# Side-chain swaps in a minibinder against UPF0102 protein D6689_01370

The target is UPF0102 protein D6689_01370 from Myxococcia, or possibly one domain of it, and the binder is a 66-residue miniprotein.

Target sequence: MVRDRRLDAGRAAERVAVRYLRRKGLRIVARNVRLPSGEIDIVARDGDTLVFVEVRCRASGRWGTALDAIGPAKQHQVARVAEAYLTRHPASACRFDVVGVTGDVVVHIEDAFRPDDRAFARTW

Starting binder: MTLEERLSIVRRTKFGSVDDLISALDEVLEQVVKDNGGKISGKDFKLWLRSYKEHVREFREREAQQ

Predicted structure:
């Protein structure tokens, strides 16, 4: 398998995010969830809450560009993946977080957005 | 010190470059997060991001008027 510096940086950022989330008491239940509806970097549990986490890396930029708001298309994609995941893994609640990483510095945005998808809202 | 108080300080500060302004705004985010165990609420993050975009836009407009 050919190694790619981008893939290595992304894996490093994910490892930092996983370590951070575990230290905060969340249990990592899945990574790199890829479904026909899209992708989620990390799925974790915070008690009875399923937490869907997007990891962003500030390798060469600024927090403002690295953590820019997730637009409607990405929110819809994430909502569809979460809906599919929750069908197989029921939870009493869910939320969507973003974790920004640069080296060992973490910026954890709790409840970063709420999907505006009527299908997702009906499921919950 | 609250996010709003920290942003107010940035508003009252004169910066010699847009890069210095951006560095100050990044430091605000990092300090708020550090003070809160690594976390910031989505609501507070949106406030910071709006302020970031507004300050950068205003700085660049002032430069263009010279």
């Amino acid at each position: 398998m050919v190694r790619d510096r981008r893939l290595d940086a992304g894996r490093a950022a994910e490892r930092v995010a996983v370590r951070y989330l575990r230290r905060k008491g969340l249990r990592i239940v899945a990574r790199n969830v890829r479904l026909p509806s899209g992708e989620i970097d990390i799925v974790a549990r915070d008690g009875d809450t399923l937490v869907f986490v997007e990891v962003r890396c500030r390798a060469s930029g600024r927090w403002g560009t690295a953590l820019d708001a997730i637009g409607p298309a990405k929110q819809h994609q994430v909502a569809r993946v979460a809906e599919a995941y929750l069908t197989r893994h029921p939870a009493s609640a869910c939320r969507f977080d973003v974790v920004g990483v640069t080296g060992d510095v973490v910026v954890h945005i709790e409840d970063a957005f709420r999907p505006d998808d009527r299908a997702f809202a009906r499921t919950w | 010190m609250t996010l709003e108080e920290r942003l107010s300080i940035v508003r009252r500060t004169k910066f010699g470059s847009v890069d210095d302004l951006i560095s100050a705004l990044d430091e605000v985010l990092e300090q708020v997060v550090k003070d809160n165990g690594g976390k910031i609420s989505g609501k507070d993050f949106k406030l910071w991001l709006r302020s970031y975009k507004e300050h950068v836009r205003e700085f660049r407009e002032r430069e263009a008027q010279q």

The site includes a target strand, V105 to E110, which pairs with a short binder strand through backbone hydrogen bonds. Nearby, the binder's second and third helices cover target W63, G64 and L67, a patch bordered by the target's charged R58, R62 and D68.

All structures here are predicted, and every change in binding is computed from them rather than measured. Each candidate carries one or more swaps in the binder and is compared with the best design so far.

## 1. K39E

K39E, in the binder's strand, is predicted to bind more weakly. The lysine lies against target H108 and forms a salt bridge with target E110. Glutamate keeps the histidine contact and finds a salt bridge to target K24, but it puts a negative charge beside E110, apparently a poor trade.

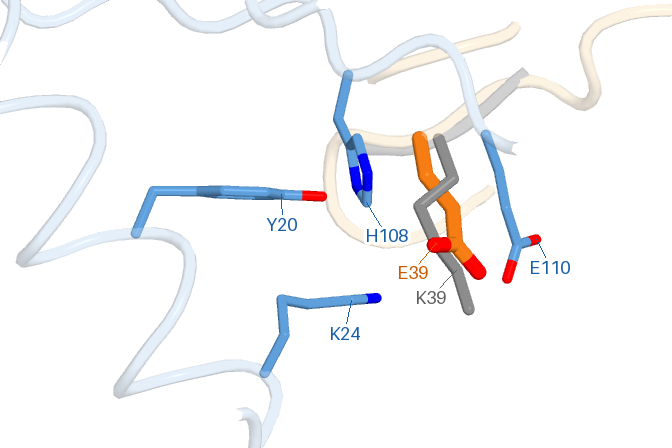
K39E with target Y20, K24, H108 and E110, showing the old side chain in gray, the new one in orange and target residues in blue. The close-ups each come from a single predicted structure, whose polar contacts are dashed; the text goes by what most predictions agree on, which may be fewer bonds.

## 2. E30G

Swapping E30 in the second helix for glycine weakens predicted binding. The glutamate pairs with target R58, and both rests against and hydrogen-bonds to target W63. Glycine gives all of this up, and its flexibility may also loosen the helix.

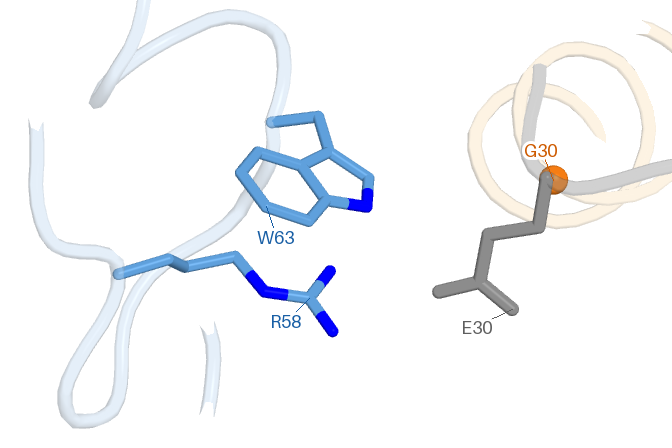
E30G with target R58 and W63.

## 3. S23K

With S23K, also in the second helix, the candidate is predicted to bind more tightly, and the swap is carried forward. Neither serine nor lysine holds a steady contact with the target, so the contacts do not explain the gain. Lysine's greater preference for helices is one possibility.

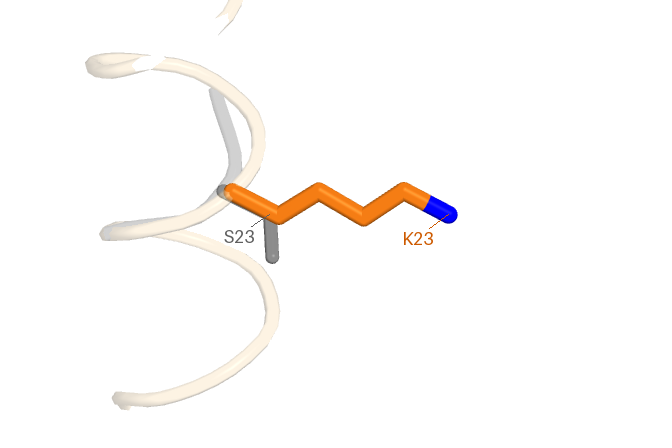
S23K, with no target residue near enough to draw.

## 4. Q31K

Q31K leaves predicted binding about the same and is not kept. Neither side chain at this second-helix position engages the target consistently, which fits the indifference to an added charge.

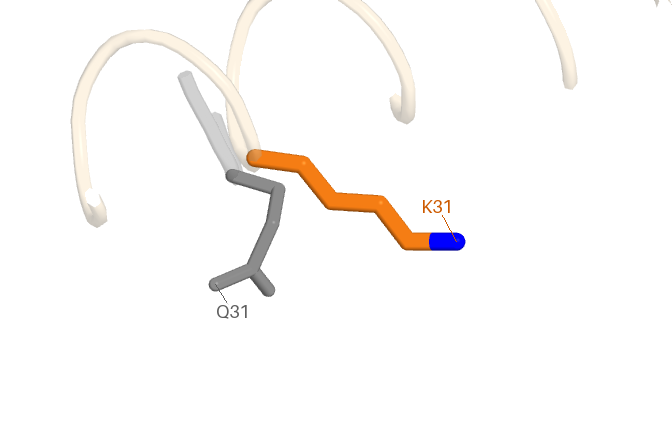
Q31K, with no target residue within drawing distance.

## 5. D19S

D19S, early in the second helix, makes little difference to predicted binding, so aspartate stays. Serine loses the salt bridge to target R62 and gains nothing in its place, suggesting that this ion pair contributes little.

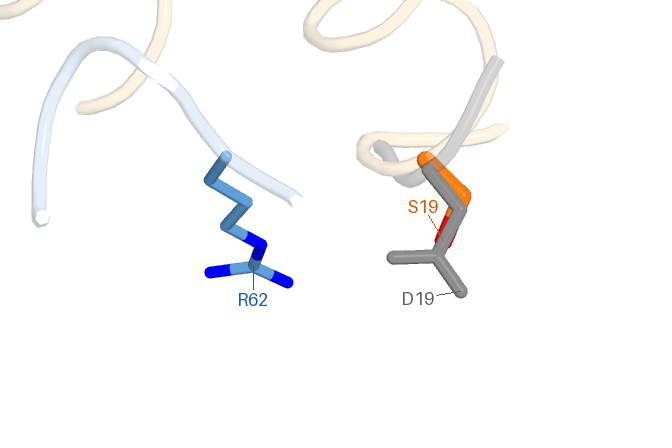
D19S beside target R62.

## 6. I22E and L47R

This candidate combines I22E in the second helix with L47R in the third and is predicted to bind more tightly. Both swaps enter the best design so far. Glutamate lies against target R62 as isoleucine did, while position 47 has no lasting target contact before or after.

Elsewhere, binder D26 gains a salt bridge to target R62, and binder R60 no longer sits close to that like charge. A more acidic setting plausibly suits the target arginine, but this comparison cannot divide the credit between the swaps.

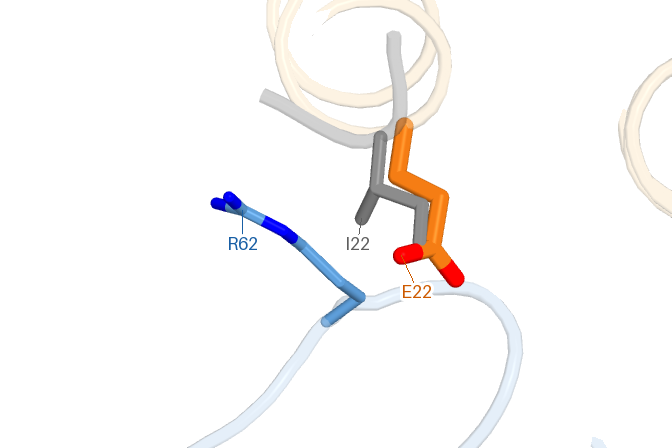
I22E beside target R62.

## 7. D19S

Made on the updated design, D19S again leaves predicted binding essentially unchanged and is set aside. Here aspartate only grazes target R62, whereas serine hydrogen-bonds to it. In both backgrounds, how position 19 meets the arginine seems to matter little.

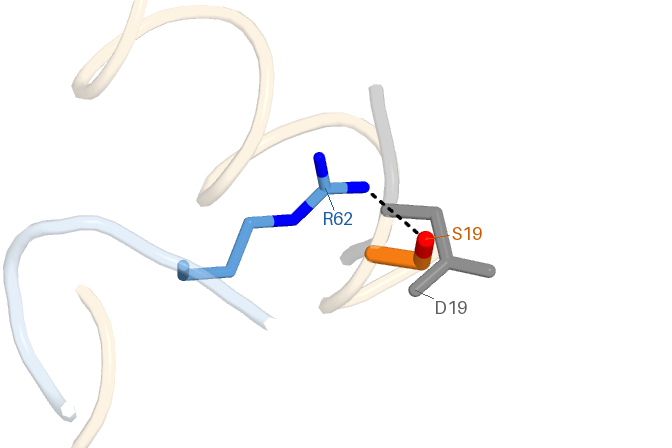
D19S and the neighbouring target R62.

## 8. G42R

G42R, at the start of the third helix, is predicted to bind more weakly. The glycine backbone hydrogen-bonds to the backbone of target E110. Arginine loses that bond and brings a positive charge near target R114, so both bulk and repulsion may contribute. A new contact between binder K39 and target E110 does not compensate.

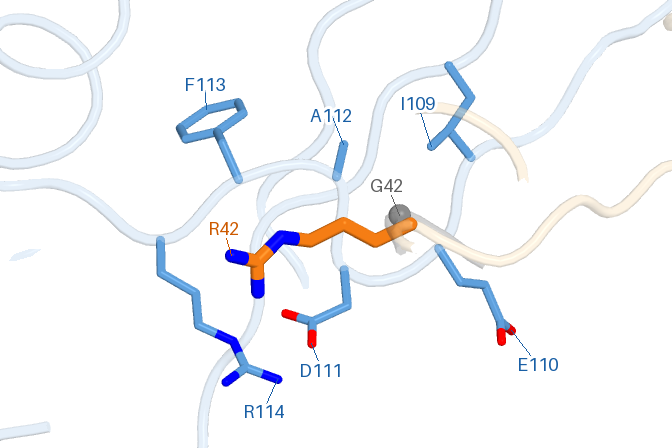
G42R with the target stretch from I109 to R114.

## 9. E30Y

The E30Y candidate is expected to bind more weakly. In the model of the best design so far, glutamate touches and hydrogen-bonds to target W63. Tyrosine does both and also hydrogen-bonds to target R58, so the contacts alone do not explain the loss. Removing a negative charge near that arginine could be the cost, as it could with glycine.

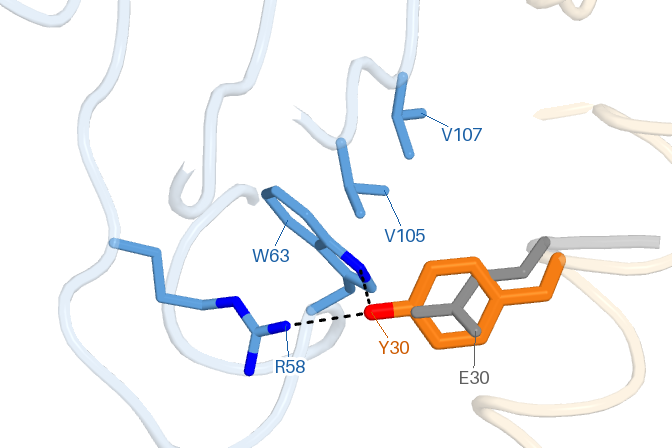
E30Y with target R58, W63, V105 and V107.

## 10. G42M

Predicted binding is weaker with G42M. Methionine settles against target I109 and A112, and binder K39 gains contact with target E110. However, binder positions 40 and 42 both lose their backbone hydrogen bonds to E110, and binder I40 comes away from target I109. Since a neutral side chain also fares poorly, the likely problem at position 42 is that only glycine fits the close backbone pairing.

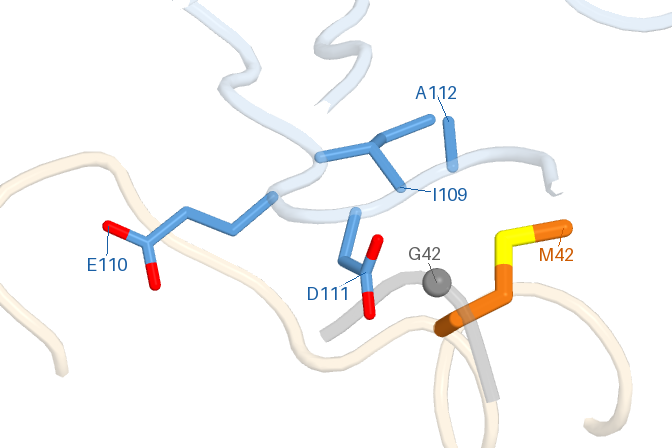
G42M with target I109, E110, D111 and A112.

## 11. I40V and S41E

Together, the strand swaps I40V and S41E weaken predicted binding. Valine preserves the backbone bonds to target H108 and E110 and the contact with target I109. Serine only brushes I109 and E110 on the target, but its replacement sets one carboxylate near another. That repulsion echoes K39E, although a cost from the smaller valine cannot be excluded.

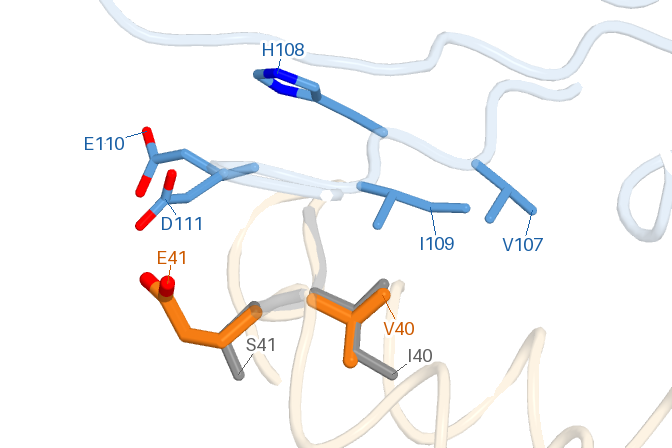
I40V and S41E alongside target V107 through D111.

## 12. E30Y and S41W

Pairing E30Y with S41W gives a candidate predicted to bind more weakly. Tyrosine hydrogen-bonds to target R58 and W63 and lies across target W63, V105 and V107. Tryptophan leans on target E110, as binder K39 now does.

Meanwhile, binder V33 loses touch with target V107, and binder G38 loses its backbone bond to target H108. The large rings may be displacing existing contacts. E30Y is unfavorable alone, so the tryptophan's own effect is unclear.

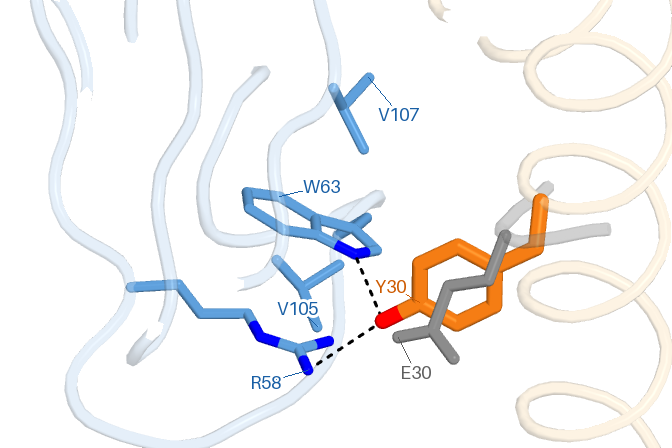
E30Y among target R58, W63, V105 and V107.

## 13. G37L and F45V

With G37L in the loop before the strand and F45V in the third helix, the design is predicted to bind far more weakly. Leucine keeps the backbone hydrogen bond to target K24. Phenylalanine spans target L67 and I109, but valine reaches only I109. Binder L29 also loses target V107, though binder K39 gains contact with target E110.

A gap in the hydrophobic packing is a plausible cause, but the loop may also need glycine's flexibility, and neither swap is tested alone.

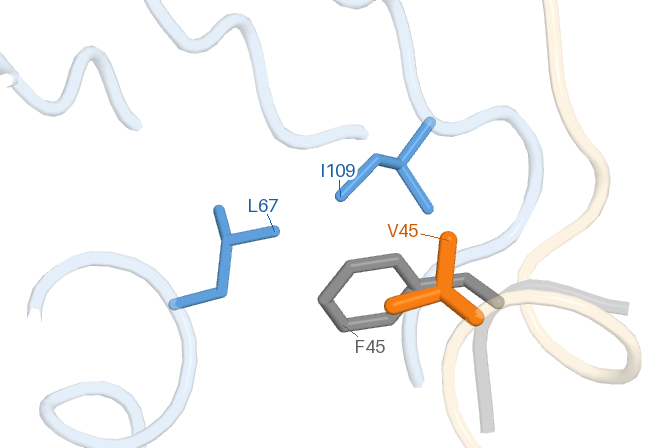
F45V with target L67 and I109.

## 14. L25Y

L25Y, in the second helix, is predicted to bind more tightly and joins the best design so far. Neither residue makes a persistent target contact, leaving the gain unexplained by the interface. An effect on the binder's own packing is possible.

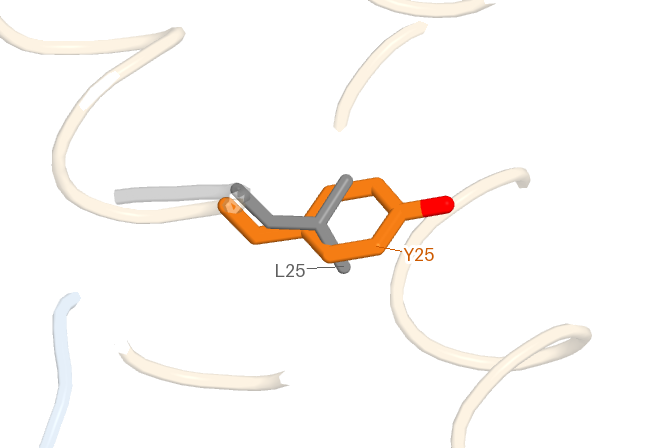
L25Y, with no target residue close enough to show.

## 15. E22I

Restoring isoleucine with E22I weakens predicted binding, so glutamate stays. Either residue rests against target R62, but with isoleucine, binder D26 loses its close packing with that arginine and binder L49 loses contact with target G64. Because binder R47 is still present, this swap isolates position 22 and supports a benefit from glutamate itself, probably through charge complementarity.

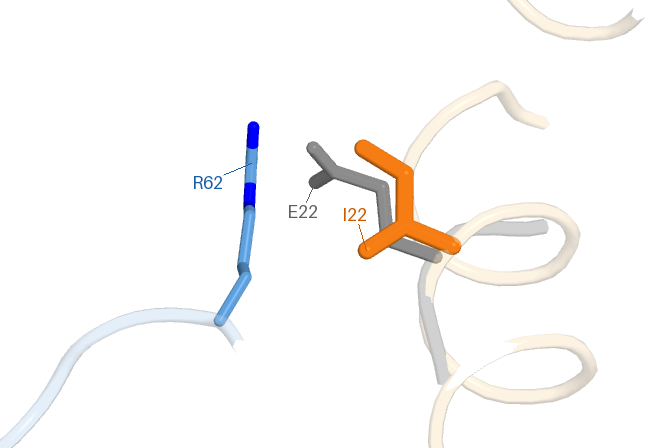
E22I beside target R62.

## 16. V33T

V33T, late in the second helix, is predicted to bind about equally well, and valine is retained. Threonine has a similar branched shape and keeps the contact with target V107, so its hydroxyl appears to be tolerated.

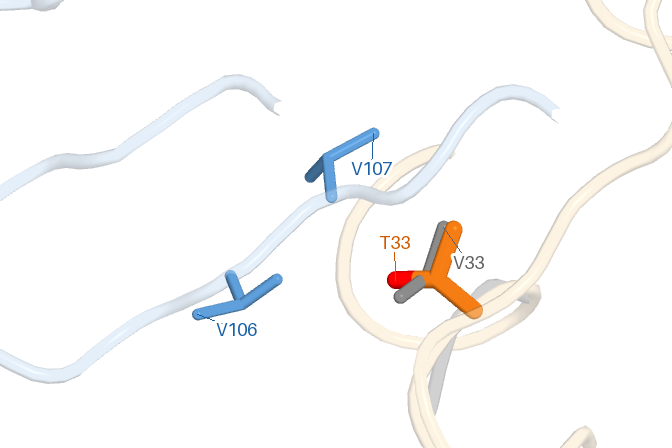
V33T with target V106 and V107.

## The final design and what the target wants

The best design overall is candidate 14, which carries I22E, S23K, L25Y and L47R. It is predicted to bind far more tightly than the starting binder, and its interface is modelled with confidence.

Final binder: MTLEERLSIVRRTKFGSVDDLEKAYDEVLEQVVKDNGGKISGKDFKRWLRSYKEHVREFREREAQQ

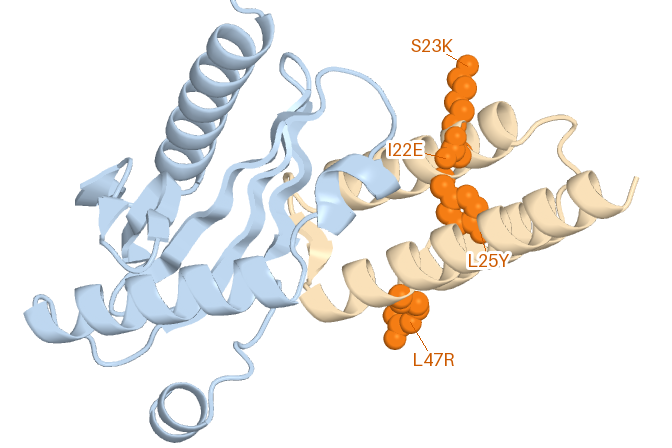
The whole final complex, with the target in pale blue, the binder in pale orange and side chains that differ from the start as orange spheres.

The predictions favor an acidic face on the binder's second helix, with E22, D26 and E30 meeting target R58, R62 and W63. Swaps support glutamate at 22 and 30, whereas the acid at 19 seems dispensable. Binder K23 and Y25 are also favored despite lacking steady target contacts, and the contribution of R47 is unresolved.

In the modelled hydrophobic interface, binder L29 and V33 meet target V107, binder F45 bridges target L67 and I109, and binder W48, L49 and Y52 gather around target G64. At its border, binder K53 pairs with target D68. Most of these roles rest on structure alone, though position 33 accepts threonine, and the large predicted loss with G37L and F45V argues for keeping both the glycine and the aromatic ring.

Along the strand, the predictions favor intact backbone pairing from binder G38, I40 and G42 to target H108 and E110, with lysine at 39 and glycine at 42. They disfavor acids near target E110, and bulky side chains that add contacts at the expense of those backbone bonds.